Engineer: The target is the arsenite efflux transporter metallochaperone ArsD from Bacillaceae: MSKIRIYDPAMCCATGVCGPSVDPELTRVATAIFLLEKKNIDIARYNLGSEPQAFIDERKIQDLLNTKGTEALPAVMVDGEVKLEGRYPTNEEFAQWASIPVSELTKTETKSKGIELL

The starting antibody Fv, numbered sequentially along each chain, is: VH: QVQLQQPGAELVKPGASVKLSCKASGYDVALYLINWVKQRPGQGLEWIGNINHYFDVLNYNEKFKRKATLTVDTSSSTAYMQLSSLTSDDSAVYYCVRPSSSKVKLAYWGQGTLVTVSA VL: DIVMTQAAPSVSVTPGESVSISCRSSKSLLDFNGNNNLYWFLQRPGQSPQLLIYRASNRFSGVPDRFSGSGSGTAFTLRISRVEAEDVGVYYCLQTVDTSDTFGAGTKLELK

Predicted complex (target, then binder):
């Protein structure tokens, strides 16, 4: 089972989606992570603004930021290795790491139709 | 061993500013969040804000945004909080506080500095 | 801001008995990782506050096992069994779920 750790840049809230305007990229990522959690995938997320110690406690993340600065965020570790820097994973990348079909990461809107048939 | 050393008292006049120190020893002051907490005599605790020098993280309680300024001087291993435009409402004990780890926030407390604002 | 409410300003207990202190939040303190970001502190007379419980239910190093925390989301309880004279003081809860932390108003523990 893949172990996924997402190290977010500084944000004002723990959900990773904050501010007066909704960023579709951040909304997509939050949705994907929520769906992965519901599938019992070992995924966790850390916010530099509220949890800078988590970034220091992970040596590879500390070293990354020491050499490249906070512009290397967001950073993603999978099974103890840094796999992404400077951007969030695509739904395809999430699906690959979790060994699930990518369609599972966009299904929340279509589930209401299945509920009607029950 | 981790220690946060604060002066015991500061006597200041209304309208002045004061810069409170928190000398860190036993660790690198730049690496950990330093929190500041206010306690007026006989009253409860109020969180003021925190700072992490290593990542330039700075958070303020909105109530204190125009009152407090948080800084860290790595060369002296000291965190500072400057309080401006002092009034009697600023008379309080002020604590600096750091986590023990990423999981355990506000674990190590300084002894506090009593600020007395008196004409 | 998240409002933290400790409804009881004080509680009295007979030495050796148990007491519970309540804390409620205006919003859930669960973070995305499933941790309840609720902390408990004791401030004894004339001392700095000391951490007792982190993340709702974990005892900090050196804290006796007669202190226990429970609860989730918006409602939390600190239980003190076999209360001793050294337990006298003010108990504060703290939320630290976002970038802005908030203390409850405190609950004073007194002996009967």
């Amino acid at each position: 089972m893949s172990k996924i750790r997402i190290y977010d840049p500084a944000m004002c809230c723990a959900t990773g989606v904050c501010g007066p305007s909704v960023d579709p990229e951040l909304t997509r990522v939050a949705t994907a992570i929520f769906l992965l959690e519901k599938k019992n995938i070992d995924i966790a997320r850390y916010n530099l603004g509220s949890e800078p110690q988590a970034f220091i406690d992970e040596r590879k993340i500390q070293d990354l930021l020491n050499t490249k600065g906070t512009e290397a965020l967001p950073a993603v570790m999978v099974d103890g290795e840094v796999k992404l820097e400077g951007r969030y994973p695509t739904n395809e990348e999430f699906a690959q790491w979790a060994s699930i079909p990518v369609s599972e990461l966009t299904k929340t809107e279509t589930k209401s139709k299945g509920i009607e048939l029950l | 061993q981790v220690q946060l050393q604060q002066p015991g008292a500061e006597l200041v006049k209304p309208g002045a500013s004061v810069k409170l120190s928190c000398k860190a020893s036993g660790y690198d002051v730049a690496l950990y969040l330093i929190n500041w907490v206010k306690q007026r005599p006989g009253q409860g605790l109020e969180w003021i804000g925190n700072i992490n020098h290593y990542f330039d993280v700075l958070n303020y309680n909105e109530k204190f945004k125009r009152k407090a300024t948080l800084t860290v001087d790595t060369s002296s291993s000291t965190a500072y909080m400057q309080l401006s435009s002092l009034t009697s409402d600023d008379s309080a004990v002020y604590y600096c506080v750091r986590p023990s780890s990423s999981k355990v926030k506000l674990a190590y407390w300084g002894q506090g500095t009593l600020v007395t604002v008196s004409a | 801001d998240i409002v933290m409410t400790q409804a009881a300003p004080s509680v009295s207990v007979t030495p050796g008995e148990s007491v519970s202190i309540s804390c409620r939040s205006s919003k859930s303190l669960l973070d995305f990782n499933g941790n309840n970001n609720l902390y408990w502190f004791l401030q004894r007379p004339g001392q700095s506050p000391q951490l007792l419980i982190y993340r709702a239910s974990n005892r900090f190093s050196g804290v006796p096992d007669r202190f226990s925390g429970s609860g989730s989301g918006t409602a939390f309880t600190l239980r003190i069994s076999r209360v001793e004279a050294e337990d006298v003081g003010v108990y504060y809860c703290l939320q630290t779920v976002d970038t802005s932390d908030t203390f409850g108003a405190g609950t004073k523990l007194e002996l009967k």

Where does it sit?

Analyst: The site spans a helical surface including Pro52 to Asp57, Gln62, Leu65 and Asn66, the strand from Ile43 to Tyr46, and loops around Ala14 and Gly49. Those are target residues; antibody residues always carry VH or VL. Every structure and outcome here is a model's prediction, untested by experiment.

Engineer: What does VH S101H/K105N do?

Analyst: It is predicted to be deleterious. In CDR-H3, VH Ser101 only grazes Gln53 and Asp57, and VH Lys105 grazes Ser50 and Glu51. The histidine still brushes Gln53, while the asparagine makes no lasting contact. Removing a positive charge near Glu51 may matter, but such faint contacts explain little.

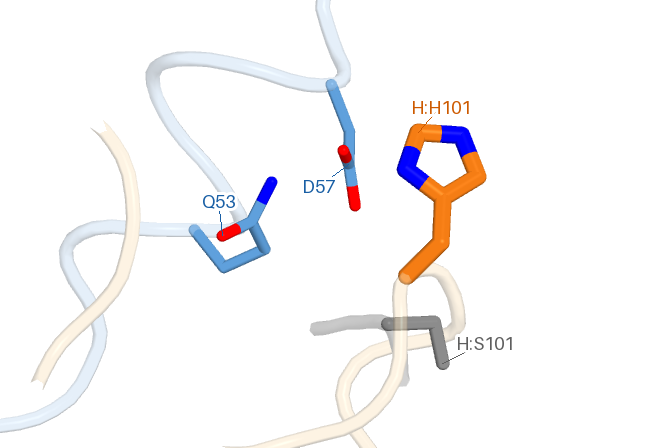
VH S101H near Gln53 and Asp57, with the old side chain gray, the new one orange and target residues blue. These views use one predicted model apiece and draw its polar contacts as dashes; some don't hold up in repeat predictions, and the text doesn't count them.

Engineer: And VH L31G with VL F32L?

Analyst: The prediction is deleterious. In CDR-H1, glycine gives up VH Leu31's packing on Ile56, although the backbones at VH 31 and 33 gain hydrogen bonds to Gln53. In CDR-L1, VL Leu32 keeps the Arg45 contact and adds Ala14 and Thr15. Other VH contacts with Pro52 and Gln62 disappear. Losing the VH leucine could be the cost, but the substitutions aren't separated.

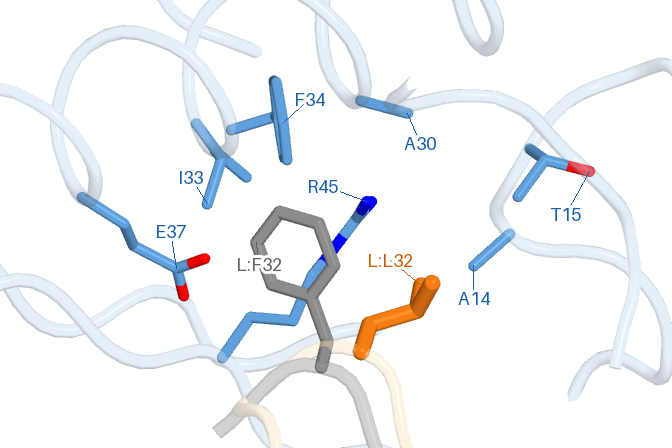
VL F32L with Ala14, Thr15 and Arg45.

Engineer: What about VL V97Y?

Analyst: It is predicted to be strongly deleterious. VL Val97 in CDR-L3 hardly reaches Ala14, and with tyrosine the complex has no reliable placement. The ring may crowd the interface or distort the loop.

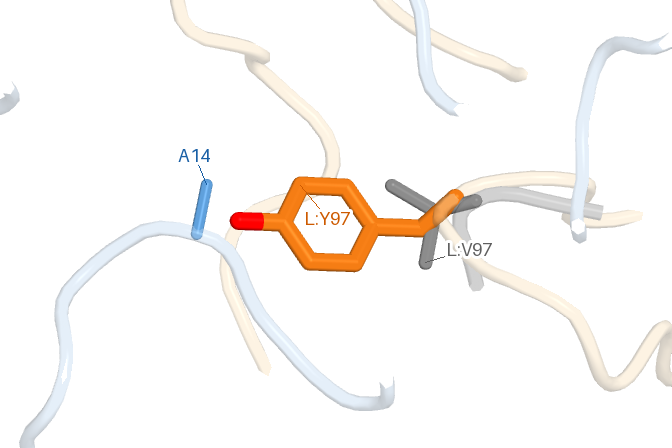
VL V97Y near Ala14.

Engineer: How does VH N52H fare?

Analyst: It is predicted to be beneficial and becomes the baseline. In CDR-H2, VH Asn52 packs against Pro52; histidine reaches Ile56 as well, its flat ring plausibly covering more nonpolar surface. The backbones of VH Leu31 and VH Leu33 gain hydrogen bonds to Gln53, though VH Tyr54 leaves Gln62.

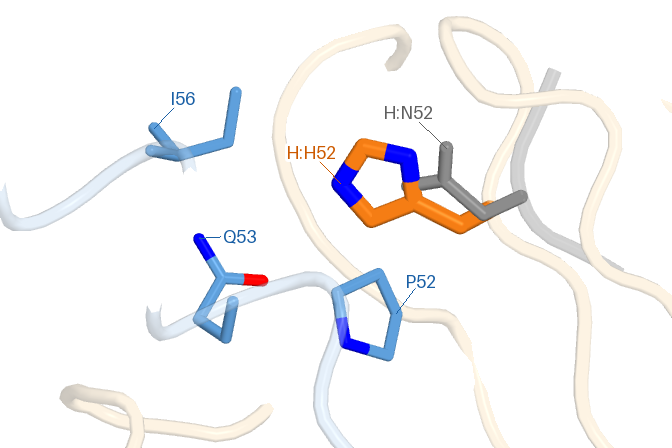
VH N52H with Pro52, Gln53 and Ile56.

Engineer: What happens with VL N33M?

Analyst: It comes out as deleterious. VL Asn33 in CDR-L1 rests on Ala44 and hydrogen-bonds to the Arg45 backbone. Methionine contacts Ala44 and Tyr46 but loses that bond, and VL Phe32 comes off Thr15. This strand's exposed backbone seems to prefer a polar partner.

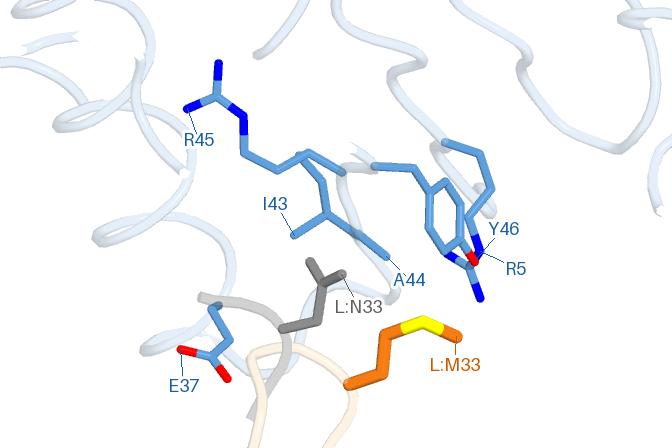
VL N33M beside Ala44, Arg45 and Tyr46.

Engineer: And VH H52W with VL T99I?

Analyst: The pair is predicted to be strongly deleterious. VH His52 lies on Pro52 and Ile56, and VL Thr99 of CDR-L3 on Ser50; the variant has no dependable binding pose. Tryptophan may be too large, or isoleucine too nonpolar for that loop.

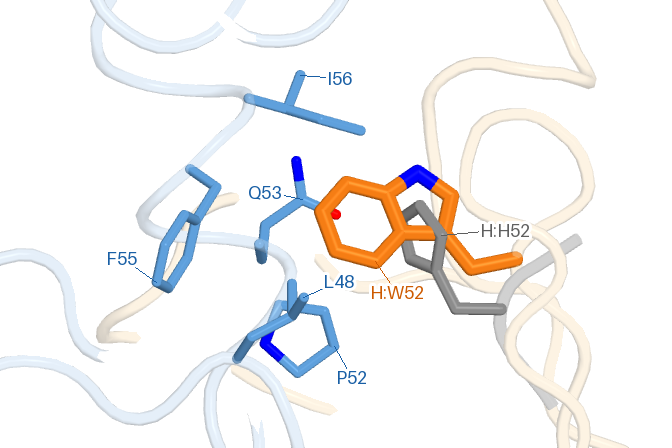
VH H52W among Leu48, Pro52 and Ile56.

Engineer: What about VH Y54K?

Analyst: A beneficial effect is predicted, so it joins the baseline. Tyrosine and lysine both hydrogen-bond to Asn66 from this CDR-H2 position. The ring appears dispensable, but the contacts don't explain the gain.

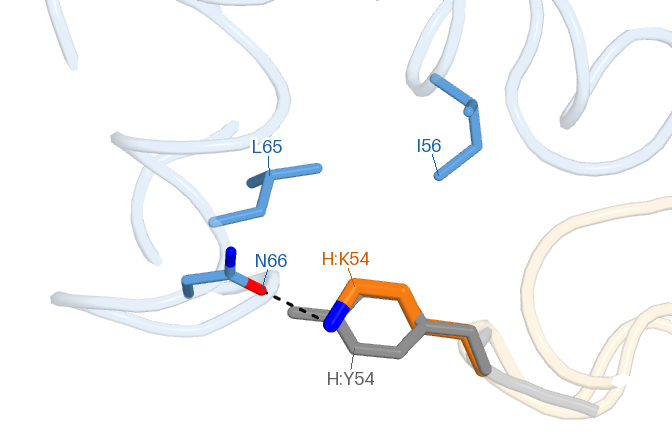
VH Y54K near Leu65 and Asn66.

Engineer: Suppose we take VH S102T with VL D98M.

Analyst: That is predicted to be deleterious. VH Ser102 in CDR-H3 packs against Gln53 and Ala54, and bonds to Asp57 through both backbone and side chain. Threonine retains none of this, bonding instead to the Ala54 backbone, and the CDR-H1 bonds to Gln53 also go. In CDR-L3, VL 98 moves from skimming Ser50 to packing on Cys13. Threonine's extra methyl may disturb a close fit, though either substitution could contribute.

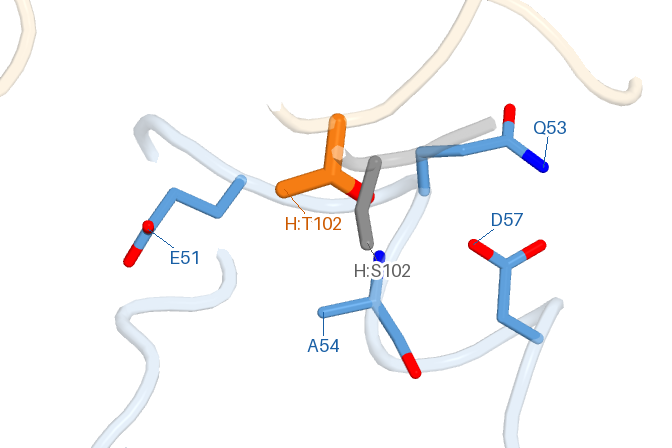
VH S102T with Gln53, Ala54 and Asp57.

Engineer: How about VH L33F/S101Y?

Analyst: Strongly deleterious, by prediction. VH Leu33 packs on Pro52 while its backbone bonds to Gln53, whereas VH Ser101 is peripheral. With both rings introduced, no trustworthy pose emerges. Crowding near Pro52 is one possibility.

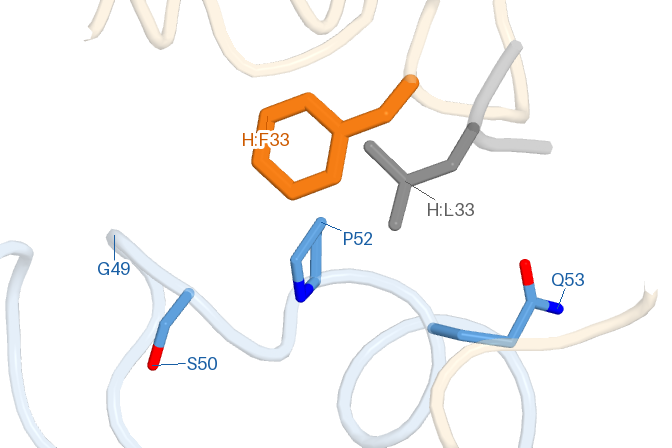
VH L33F near Pro52 and Gln53.

Engineer: And VH L31K/H52Q?

Analyst: The expected effect is deleterious. VH Lys31 preserves the leucine's contacts and adds a hydrogen bond to Gln62. However, VH Gln52 touches Pro52 without reaching Ile56, while VH Phe55 loses Pro52 and VL Phe32 loses Ala14. Like the original asparagine, glutamine may cover this patch less well than histidine.

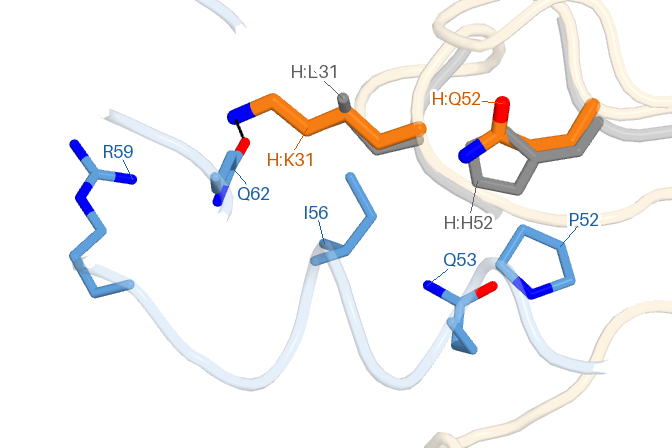
VH L31K/H52Q with Pro52, Ile56 and Gln62.

Engineer: What does VH L33V/S102L do?

Analyst: It is predicted to be strongly deleterious. The shorter VH Val33 loses Pro52 and only brushes Gln53. VH Leu102 spreads over Tyr46, Glu51, Gln53 and Ala54 but makes no hydrogen bond to Asp57. VH Phe55 and VH Val57 also leave Pro52. The added packing apparently cannot make up for these losses.

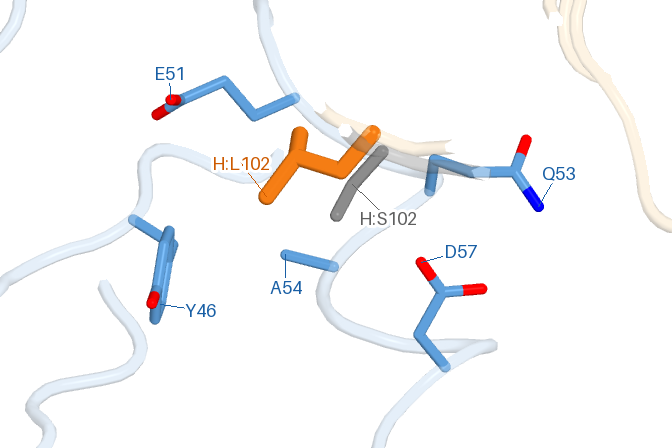
VH S102L among Tyr46, Glu51, Gln53, Ala54 and Asp57.

Engineer: And VH L33Y with VL T99Y?

Analyst: The prediction is strongly deleterious, with no credible pose to replace the earlier contacts on Pro52, Gln53 and Ser50. Both smaller and aromatic replacements for VH Leu33 fare badly, suggesting a tight fit there, although each comes with another substitution.

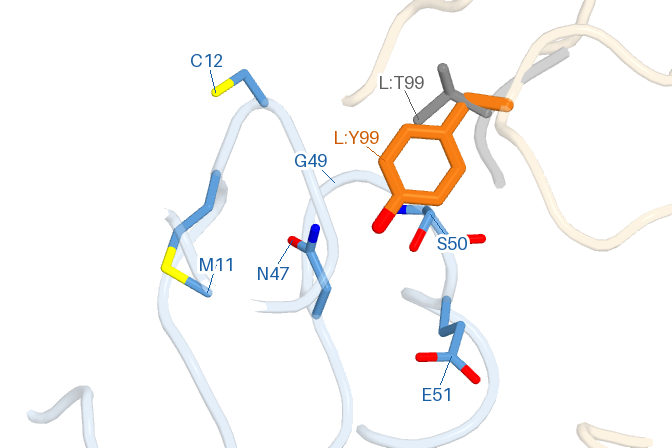
VL T99Y, overlaid on the baseline pose, near Met11, Gly49 and Ser50.

Engineer: What about VH V57L/S101Y?

Analyst: This step is predicted to be deleterious. In CDR-H2, leucine contacts Leu48, Gly49 and Pro52 just as valine does, and VH Tyr101 merely grazes Asp57. New contacts form with Ala54, Ser50 and Cys13, but VH His52 loses Ile56, VH Ser102 loses Gln53, and VH Asn59 loses its bond to the Gly49 backbone. The extra bulk may shift the loops.

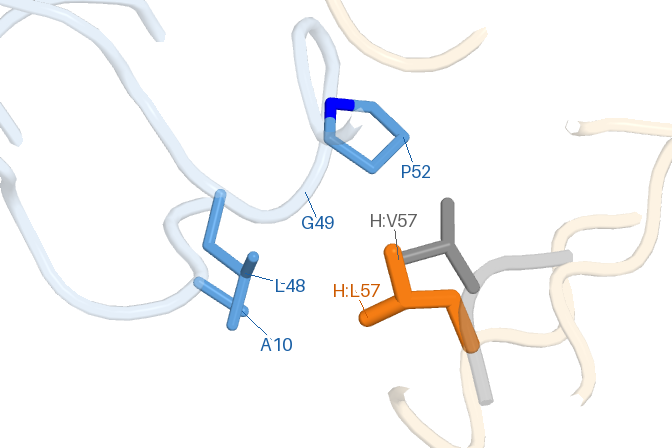
VH V57L with Leu48, Gly49 and Pro52.

Engineer: And VL D98M alone?

Analyst: It is predicted to be deleterious by itself, so the earlier pair's decline can't simply be assigned to VH S102T. Aspartate hardly touches Ser50, and methionine finds no stable partner here. The contacts leave this unexplained.

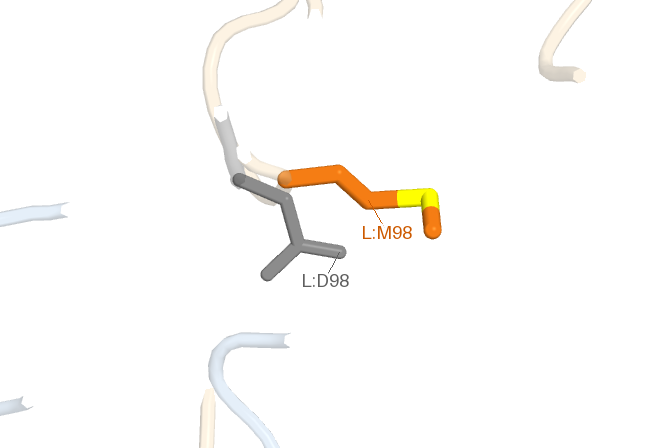
VL D98M, with no target residue close enough to show.

Engineer: What happens with VL F32L/T99R?

Analyst: The pair is predicted to be beneficial and is carried forward. VL Leu32 rests on Ala14, as phenylalanine does in the baseline. VL Arg99 keeps threonine's Ser50 contact, adds Gly49 and hydrogen-bonds to the Met11 backbone. A long, flexible donor plausibly suits these loops better than isoleucine or tyrosine, though no step isolates it.

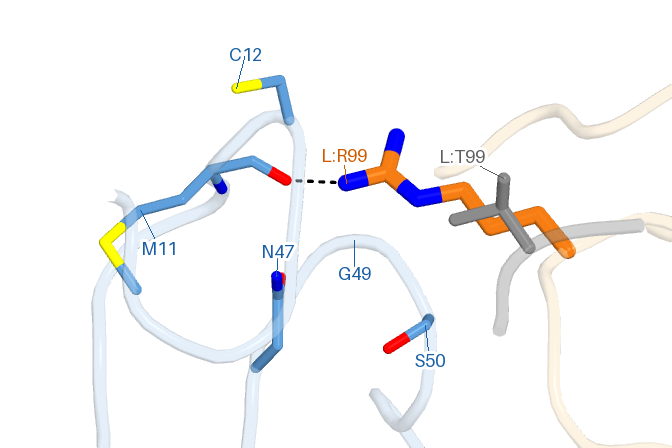
VL T99R with Met11, Gly49 and Ser50.

Engineer: How does VH F55I fare?

Analyst: A strongly deleterious effect is predicted. VH Phe55 in CDR-H2 covers a hydrophobic patch formed by the target's Leu48, Pro52, Phe55, Ile56 and Leu65. Isoleucine loses the target's Phe55 and Leu65, suggesting that spanning the patch takes an aromatic ring.

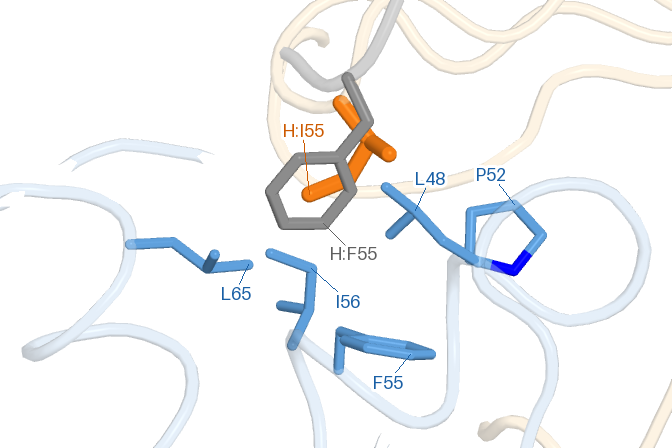
VH F55I with the target's Leu48, Pro52, Phe55, Ile56 and Leu65.

Engineer: And VH Y32V/F55Y?

Analyst: It is predicted to be beneficial and becomes the baseline. VH Tyr55 loses Pro52 but keeps the rest of the patch, including the target's Phe55 and Leu65. In CDR-H1, VH Val32 only skims Gln53, where tyrosine packs against it. Neither change adds a contact, so the source of the gain is unclear.

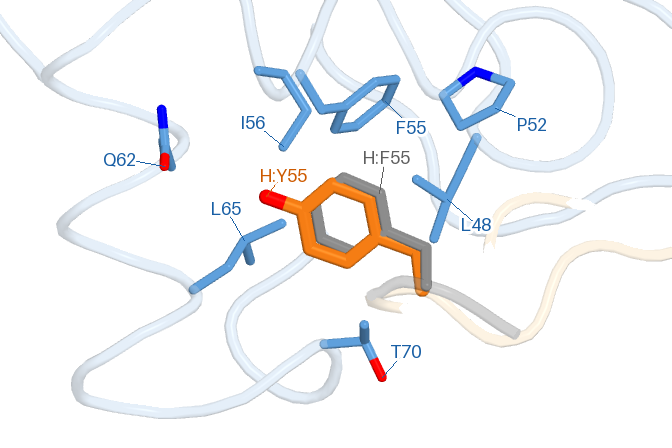
VH F55Y with the target's Leu48, Phe55, Ile56 and Leu65.

Engineer: Which design is best overall?

Analyst: That one, combining VH Y32V/N52H/Y54K/F55Y with VL F32L/T99R. It is predicted to be far better than the start, with a confidently modelled interface: VH: QVQLQQPGAELVKPGASVKLSCKASGYDVALVLINWVKQRPGQGLEWIGNIHHKYDVLNYNEKFKRKATLTVDTSSSTAYMQLSSLTSDDSAVYYCVRPSSSKVKLAYWGQGTLVTVSA VL: DIVMTQAAPSVSVTPGESVSISCRSSKSLLDLNGNNNLYWFLQRPGQSPQLLIYRASNRFSGVPDRFSGSGSGTAFTLRISRVEAEDVGVYYCLQTVDRSDTFGAGTKLELK

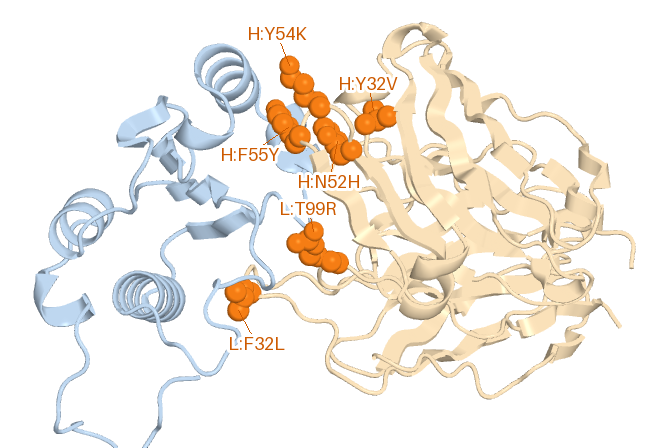
The final complex, with the target pale blue, the binder pale orange and the changed side chains as orange spheres.

Engineer: So what does this target want from a binder?

Analyst: The predictions favor hydrophobic coverage surrounded by well-placed hydrogen bonds. An aromatic at VH 55 spans the patch from Leu48 to Leu65, histidine at VH 52 bridges Pro52 and Ile56, and VH Leu31, VH Leu33 and VH Val57 pack alongside. Around them, the CDR-H1 backbone bonds to Gln53, VH Ser102 to Asp57 and VH Lys54 to Asn66. Target backbone is met by polar side chains: VH Asn59 at Gly49, VL Asn33 at Arg45, and VL Arg99 at Met11 and Gly49.

They disfavor isoleucine at VH 55, tyrosine at VL 97, and methionine at VL 33 or VL 98. On evidence from paired substitutions only, they also argue against resizing VH Leu33, enlarging VH Ser101 or VH Ser102, and putting tryptophan at VH 52.